Substitutions in a minibinder against UPF0738 protein EM808_03440

The target is UPF0738 protein EM808_03440, from Bacillaceae: MTEKLQILNAEIAETKVILKVDESYPVSQLTPKGQILVDSDSFAFIYIAEKEDEYIYIVLHKDIWPSIKEGLAANLKLYISNGNDNLELIDWKEEMEYLIDNIEGNGNYGEEMEQAVTSVFSK

The starting minibinder is: GPQLVKAEFKSELLPSNLLVIAIAFVNGDGEVEIVAVRIYIDRPGEPPKDPLGQIVVDVDELVENKEEAQELAKKKAEELIEKVKDEFN

Computed backbone of the complex, before any changes:
């Protein structure tokens, strides 16, 4: 079954972008894969992780993109946290920067997605 | 464990200079959960890079082997291309 992990909120804490999830979620069981997909219909980027024999699709909805932008600009590391365990989501910056650059001005991602990305991430 | 299965092809629904790479995300139970569809400019002698677009489709279908996953990925990519092509015309 497809497991989509929703982010409750994102914040900048010290030198990190922290993606908060439910306290009961087994963050320590995740293996980050460093691959990010674009889900235009959901206005989201999807960070790919694994848990056991399953993919976990970490949903970076546009509501948290301002924190993502701040983290990219400050070259911060990205973490996912349930309040007790923290896990670094590796290789995120290069992939995110590539996708953002590729989406800006690009109607092939859908006009609404392109406009949403440009609205938040343009300089 | 889970695996990625790629189908690379050219679609008759797109200009002949475009290349489609459909990527099936297959979980440990043999279910294709999603297909990511990427479209590239096909430049002879160069690997695909800088996709023109990428769209994810929920699938949730069981397959028995890699070949079935590839055919399913291609099928879902063609269905998506047909839908998206109409939206931008």
């Amino acid at each position: 079954m497809t497991e989509k992990l929703q982010i409750l909120n994102a914040e900048i804490a010290e030198t990190k972008v922290i993606l908060k999830v439910d306290e009961s979620y087994p963050v320590s069981q995740l293996t980050p894969k460093g691959q990010i997909l674009v889900d235009s219909d959901s206005f989201a980027f999807i960070y790919i992780a694994e848990k056991e024999d399953e993919y976990i699709y970490i949903v970076l909805h546009k509501d948290i993109w301002p924190s993502i932008k701040e983290g990219l600009a400050a070259n911060l590391k990205l973490y996912i946290s349930n309040g007790n365990d923290n896990l670094e989501l590796i290789d995120w910056k290069e992939e995110m920067e590539y996708l953002i650059d590729n989406i800006e001005g690009n109607g092939n991602y859908g006009e609404e997605m392109e406009q949403a990305v440009t609205s938040v991430f343009s300089k | 464990g889970p695996q990625l299965v790629k189908a690379e092809f050219k679609s008759e629904l797109l200009p002949s200079n475009l290349l489609v790479i459909a990527i099936a995300f297959v979980n440990g139970d043999g279910e294709v959960e999603i297909v990511a569809v990427r479209i590239y400019i096909d430049r002879p002698g160069e690997p695909p890079k800088d996709p023109l677009g990428q769209i994810v489709v929920d699938v949730d279908e069981l397959v028995e082997n890699k070949e079935e996953a590839q055919e399913l990925a291609k099928k879902k990519a063609e269905e998506l291309i047909e839908k998206v092509k109409d939206e931008f015309n």

Every structure and outcome here is predicted by a model, not measured in an experiment.

1. What is E87R in the binder likely to do to binding? Likely enhance it greatly. Glu87, on the binder's helix, has no stable partner, whereas arginine lies against the target's Asn108 and Gly110. Binder Val56 also gains contact with target Asp39. Longer reach may help, as may trading a negative charge for a positive one against an acidic target. This variant becomes the incumbent, the design to beat.

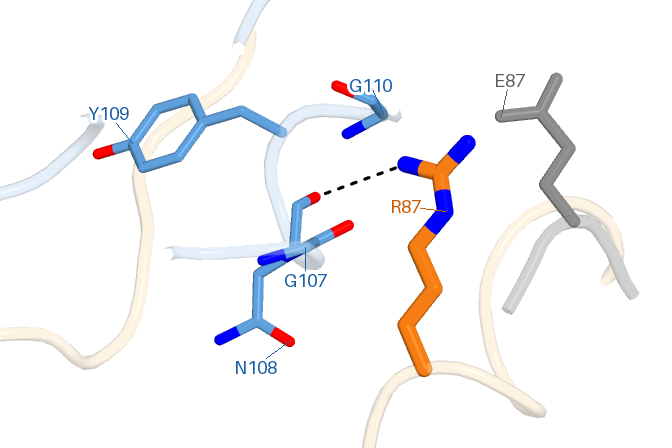
E87R near target residues Gly107 to Gly110, with the old binder laid onto the new pose, the old side chain gray, the new one orange and target residues blue. Dashes in these pictures mark polar contacts in a single prediction; a bond that most other predictions lack is treated as absent in the text.

2. Is V26F worth synthesizing if we want tighter binding? No, it is predicted to bind much worse, so we keep valine. Either residue at this second-strand position only grazes the target's Tyr55, and the contacts do not explain the loss. Perhaps the binder's own fold cannot accommodate the ring.

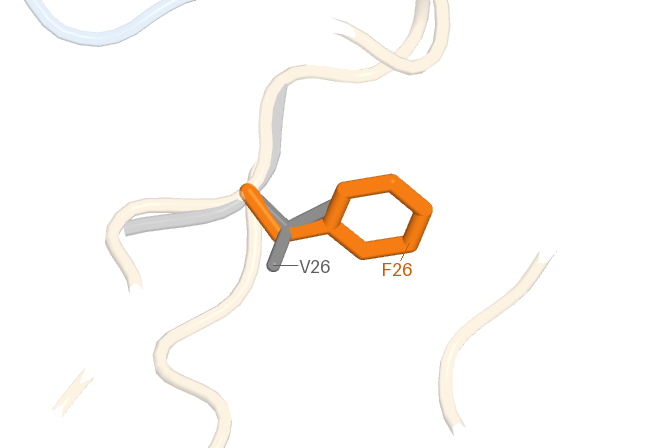
V26F, with no target residue near enough to be drawn.

3. Would ordering Q3L/F25H give us a better binder? No, a far worse one by prediction. Position 3 skims the target's Tyr55 either way. Binder Phe25, however, reaches from the second strand to target Leu37, Ile48, Tyr55 and Tyr57, and histidine retains only Tyr55. A smaller, polar ring probably suits this hydrophobic patch poorly, though the two substitutions are not tested apart.

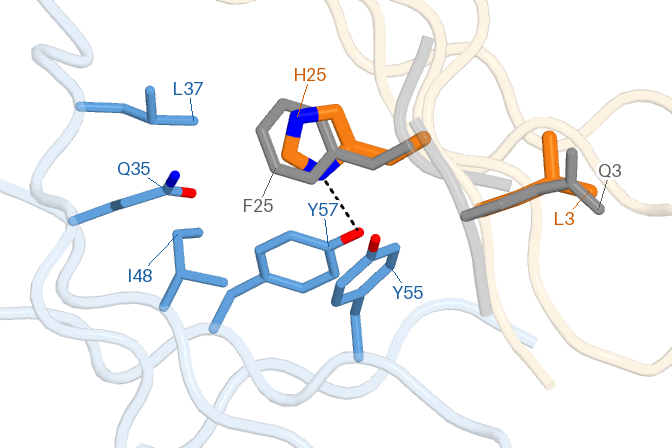
Q3L/F25H with target Gln35, Leu37, Ile48, Tyr55 and Tyr57.

4. Suppose we introduce G1N/E33P: what happens to binding? We expect it to weaken sharply. The new Asn1 makes a backbone hydrogen bond to target Asp53, while position 33 exchanges the target's Met1 and Thr2 for Tyr57. Proline lacks an amide hydrogen and restricts the backbone, so it may distort the binder's third strand, but either substitution could contribute.

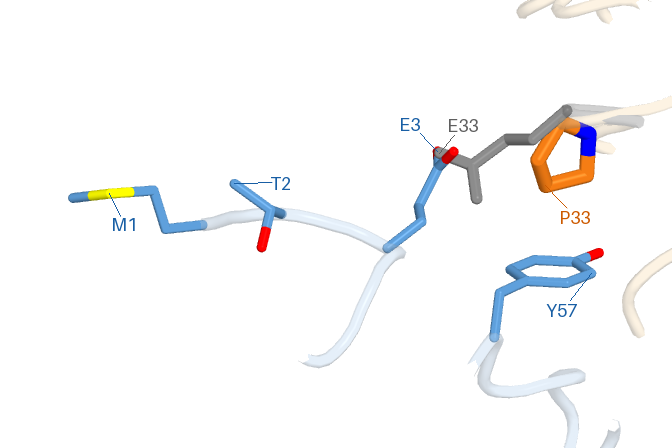
E33P with target Met1, Thr2, Glu3 and Tyr57.

5. How would P2E/F88Q change the interaction? In the model, it weakens it severely. The incumbent's Pro2 nestles against target Glu50, Asp53, Glu54 and Tyr55, and its Phe88, on the helix, rests on target Asn108. The variant cannot be placed reliably, so its contacts are unknown. Repulsion between glutamate and that acidic cluster is plausible, as is a cost for losing the aromatic ring.

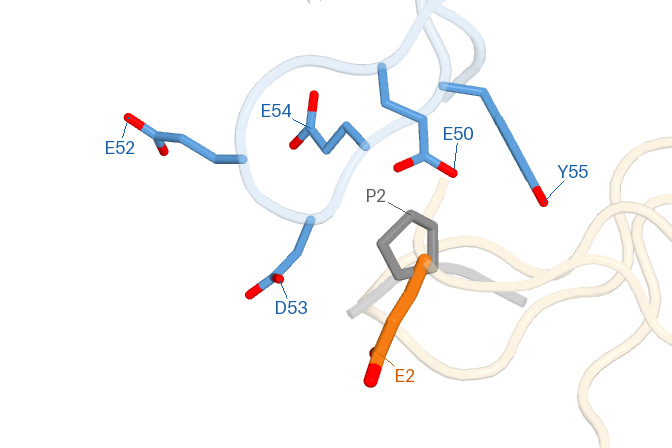
P2E with target Glu50, Glu52, Asp53, Glu54 and Tyr55.

6. What is E33D/D60E likely to do to binding? Nothing much, the prediction says. The shorter Asp33 keeps target Thr2 and swaps Met1 for Tyr57, while the longer Glu60, in a binder loop, settles against the Met1 that aspartate only brushed. Both substitutions preserve charge and seem merely to redistribute contacts. The incumbent stays.

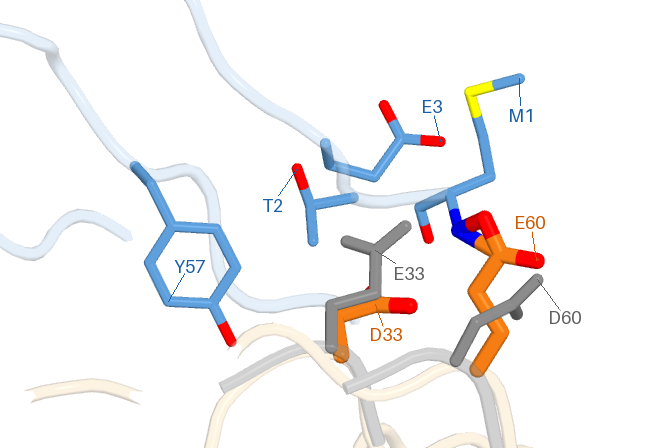
E33D/D60E with target Met1, Thr2, Glu3 and Tyr57.

7. Is P2A/D29G worth making for tighter binding? No, its computed binding is far worse. Glycine removes a binder loop charge that sat close to the target's similarly charged Glu54. Ala2 keeps target Tyr55 and forms a backbone hydrogen bond with Asp53, but gives up proline's packing against Glu50, Asp53 and Glu54. Binder Asn27 also loses its hold on target Glu54 and Tyr55. Both substitutions add flexibility, which may loosen this region.

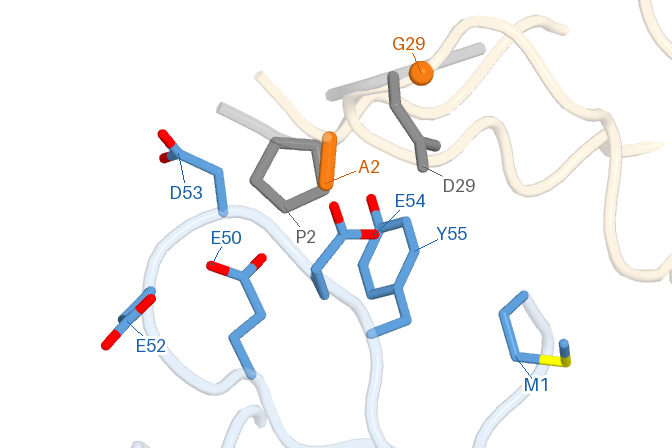
P2A/D29G with target Met1, Glu50 and Glu52 to Tyr55.

8. Would ordering L4Q/E33G give us a better binder than we have now? Yes, a better one is predicted. On the first strand, Leu4 simply leans on target Tyr55; Gln4 hydrogen-bonds to target Gln35 and makes a backbone hydrogen bond with Tyr55. Gly33 largely surrenders the packing against target Met1 and Thr2. The gain could come from the new polar contacts, from shedding an acidic side chain, or from both. The pair joins E87R in the incumbent.

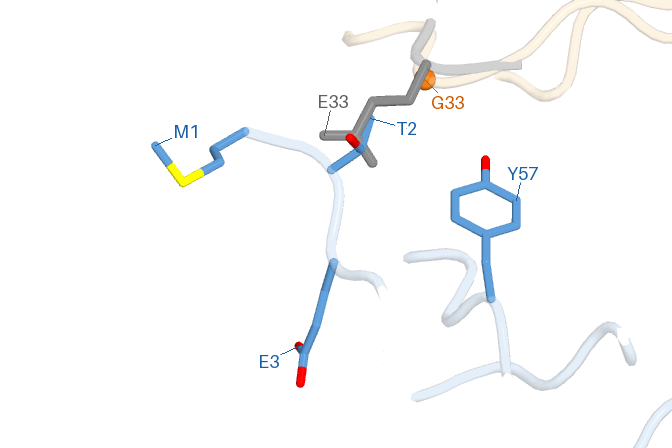
E33G with target Met1, Thr2, Glu3 and Tyr57.

9. If we introduce I55F, what happens to binding? It is expected to improve. Ile55, on the fourth strand, hardly reaches target Val38, whereas phenylalanine packs against target Tyr109. Binder Gln54 gains packing and a backbone hydrogen bond with that tyrosine, and binder Arg87 trades contact with target Gly110 for a hydrogen bond to the Asn108 backbone. Bringing the aromatic residues together probably steadies this region. We carry I55F forward.

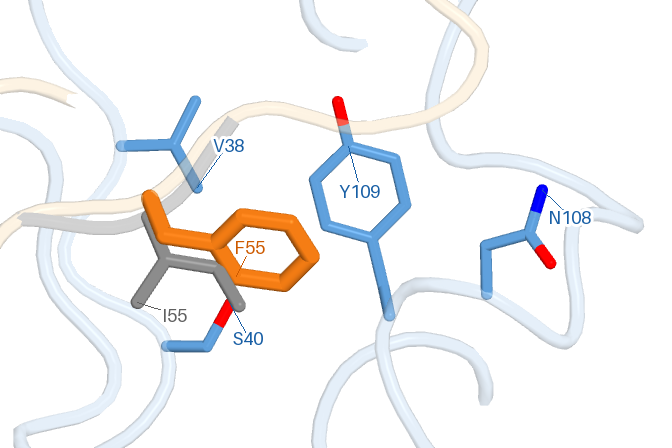
I55F with target Val38, Ser40, Asn108 and Tyr109.

10. How would N27L change the interaction? It would weaken it, according to the model. Asn27, on the second strand, touches target Glu54 and hydrogen-bonds to the backbone of Tyr55. Leucine contacts target Met1, Glu54 and Tyr55, but its side chain cannot make that bond, and binder Gln4 loses its backbone bond to Tyr55 too. A compact polar residue seems to fit better, and Asn27 stays.

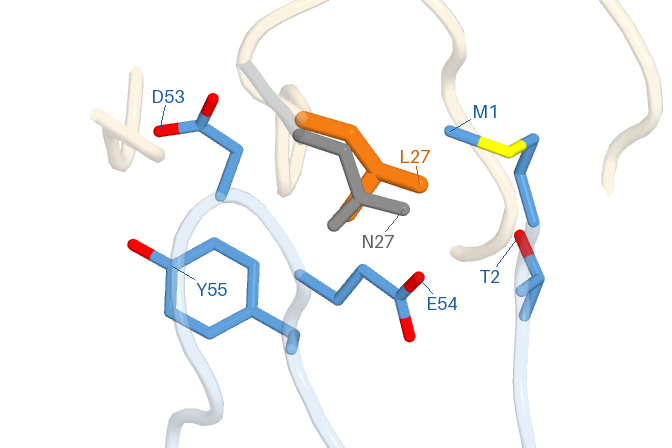
N27L with target Met1, Thr2, Asp53, Glu54 and Tyr55.

11. What should we expect Q3S/V56S to do to binding? Likely nothing. Position 3 remains at the fringe of target Tyr55. On the fourth strand, Ser56 preserves valine's backbone pairing with target Val38 and its contact with Asp39, while replacing the packing against Leu37 and Val38 with another hydrogen bond to the Val38 backbone. The exchange may roughly balance, and neither substitution is kept.

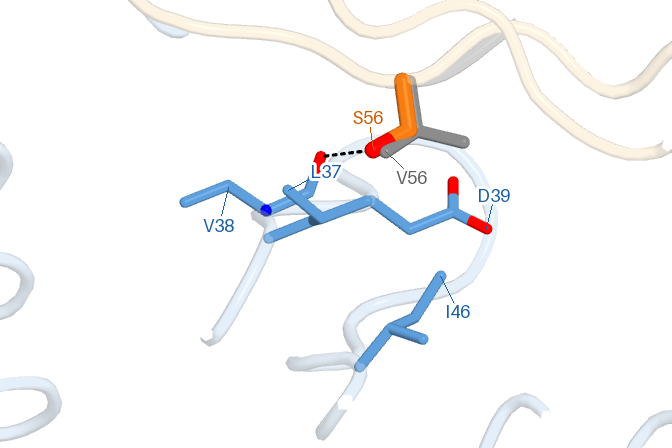
V56S with target Leu37, Val38, Asp39 and Ile46.

12. Is R38H worth synthesizing for tighter binding? Probably not; predicted binding looks unchanged. The binder's Arg38, on the third strand, only brushes target Gln35 and Leu37, and histidine finds no lasting contact. There is apparently little here to lose.

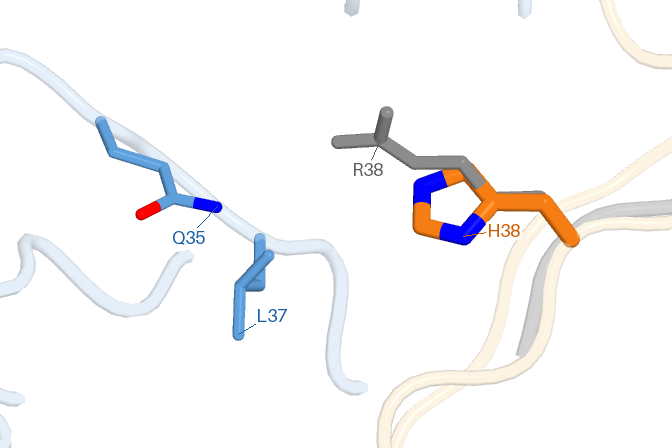
R38H with target Gln35 and Leu37.

13. Would ordering E31R improve on the incumbent? No, the model gives an equivalent binder. Glu31, on the third strand, lies against target Met1 and hydrogen-bonds to its backbone. Arginine keeps the packing without the bond, while binder Arg87 adds contacts with target Tyr109 and Gly110. Tolerance of a charge reversal suggests that position 31 matters little.

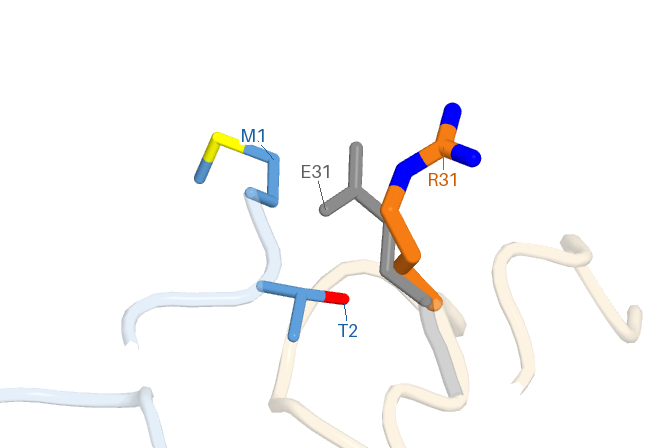
E31R with target Met1 and Thr2.

14. Suppose N27Y goes in: what happens to binding? It is predicted to weaken. Tyrosine retains asparagine's contact with target Glu54 and its bond to the Tyr55 backbone, and adds packing against Tyr55. Farther away, binder Gln54 rearranges its hydrogen bonds and binder Val56 loses its backbone pairing with target Val38. Since leucine also fares worse, extra bulk at 27 may shift how the binder sits, even when the local bond survives.

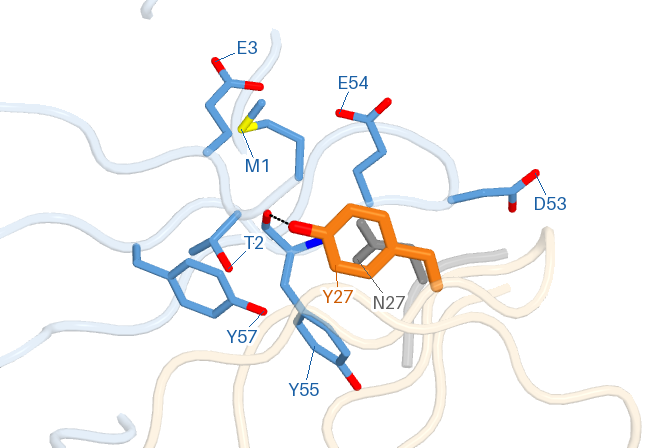
N27Y with target Met1 to Glu3, Asp53 to Tyr55, and Tyr57.

15. How would V32N/F88Q change the interaction? The modelled interaction becomes much weaker. Position 32 scarcely meets target Thr2 in either form. Gln88 only skims target Gly107 and Asn108, where phenylalanine sat against Asn108, and neighboring Arg87 lets go of Asn108 as well. New salt bridges from binder Lys83 and Arg87 to target Asp41 do not compensate. Both variants containing F88Q fare badly, which implicates the ring, although neither isolates it and Asn32 could disturb the binder's third strand.

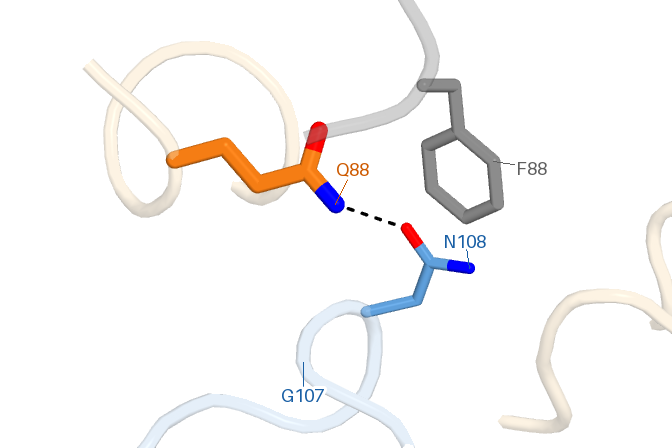
F88Q with target Gly107 and Asn108, the old binder laid onto the new pose.

16. Is E31I worth making if our goal is tighter binding? Probably not; computed binding is about the same. Isoleucine loses the hydrogen bond and most of the contact with target Met1, again suggesting that Glu31 is dispensable. Binder Gln4 and Val56 lose backbone bonds while Gln54 and Phe55 gain contacts with target Ser40, so those lost bonds alone are unlikely to explain the results at position 27.

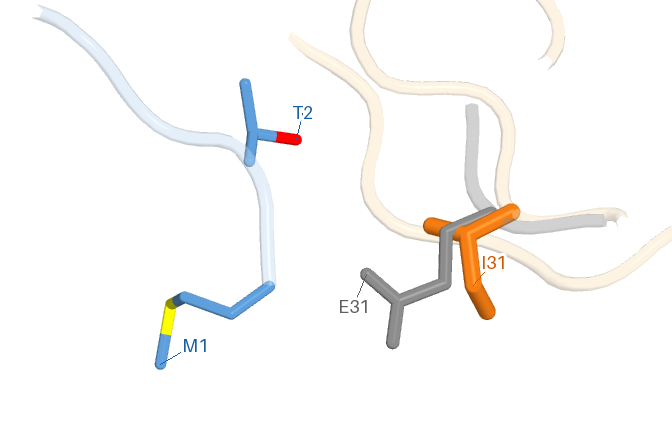
E31I with target Met1 and Thr2.

17. Would ordering D29Y give us a better binder? No, we expect an equivalent one. In the incumbent, this loop aspartate has no consistent partner. Tyrosine lies against target Asp53 and Glu54, but binder Pro2 loses Glu54, and binder Asn27 moves its hydrogen bond from target Tyr55 to Glu54. The new contacts may merely displace old ones.

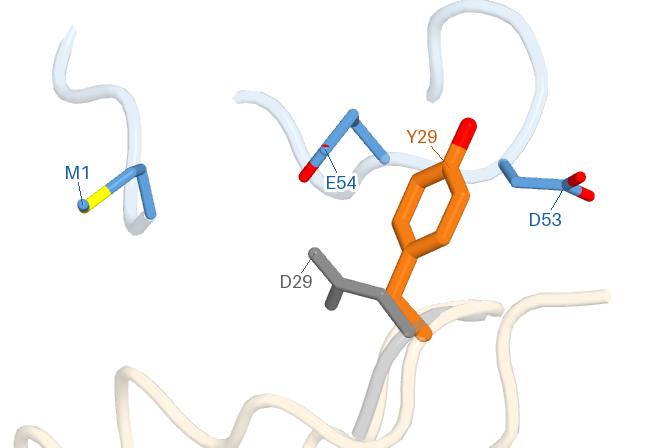
D29Y with target Met1, Asp53 and Glu54.

18. If Q54M is introduced, what happens to binding? Little change is predicted. This fourth-strand side chain moves from target Val38 and Tyr109 to the helical residues Tyr98, Leu99 and Asn102, while the backbone hydrogen bond to Tyr109 persists. One packing arrangement seems as good as the other, so Gln54 remains.

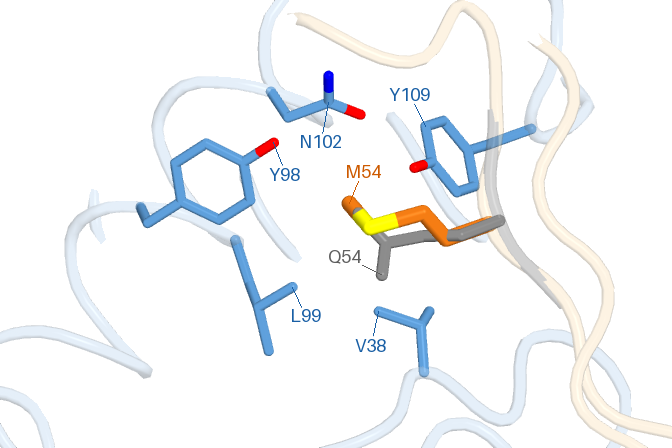
Q54M with target Val38, Tyr98, Leu99, Asn102 and Tyr109.

19. What is F25V likely to do to binding? Diminish it, the model predicts. The binder's Phe25 spans target Gln35, Leu37, Ile48, Tyr55 and Tyr57, but valine reaches only the tyrosines. Binder Pro2 also slips off target Glu50 and Glu54. Hydrophobicity alone appears insufficient: taken with the histidine variant, this suggests that the patch needs a side chain both large and nonpolar.

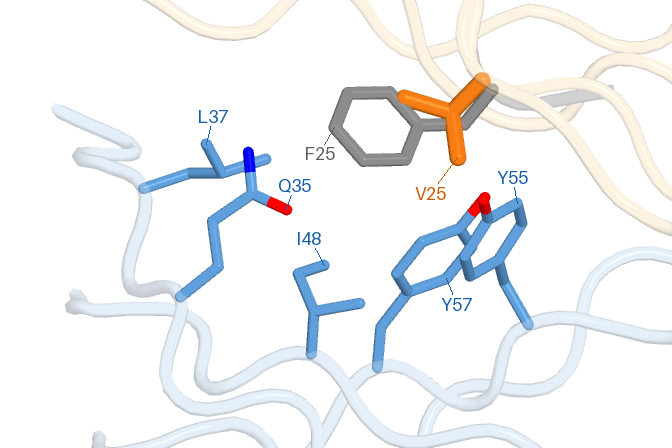
F25V with target Gln35, Leu37, Ile48, Tyr55 and Tyr57.

The best design overall is variant 9, carrying L4Q/E33G/I55F/E87R. Its interface is confidently modelled, and it is predicted to bind far better than the start. Its sequence is: GPQQVKAEFKSELLPSNLLVIAIAFVNGDGEVGIVAVRIYIDRPGEPPKDPLGQFVVDVDELVENKEEAQELAKKKAEELIEKVKDRFN

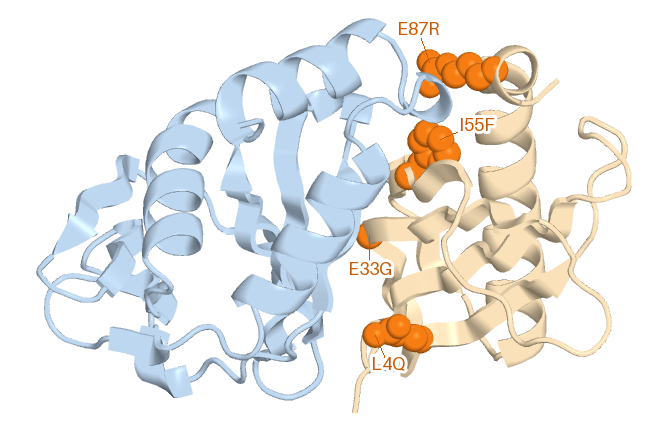
The final complex, with the target pale blue, the binder pale orange and side chains that differ from the start as orange spheres.

What, then, does this target want from a binder? The predictions favor a large nonpolar ring at binder position 25, covering the target's Leu37, Ile48, Tyr55 and Tyr57, and a compact asparagine at 27 beside target Glu54 and Tyr55. Around target Asn108 and Tyr109, they favor an aromatic residue at binder position 55 and arginine over glutamate at 87. On the less direct evidence of paired substitutions, they also favor the binder's Pro2 against the acidic loop, Phe88 on the helix, and Gln4 together with Gly33.

Binder positions 29, 31, 38, 54 and 56 tolerate some change, without predicted gain. The predictions argue against shrinking position 25 or enlarging 26 or 27 and, more tentatively, against replacing Pro2 or Phe88 or putting proline into the strand at 33.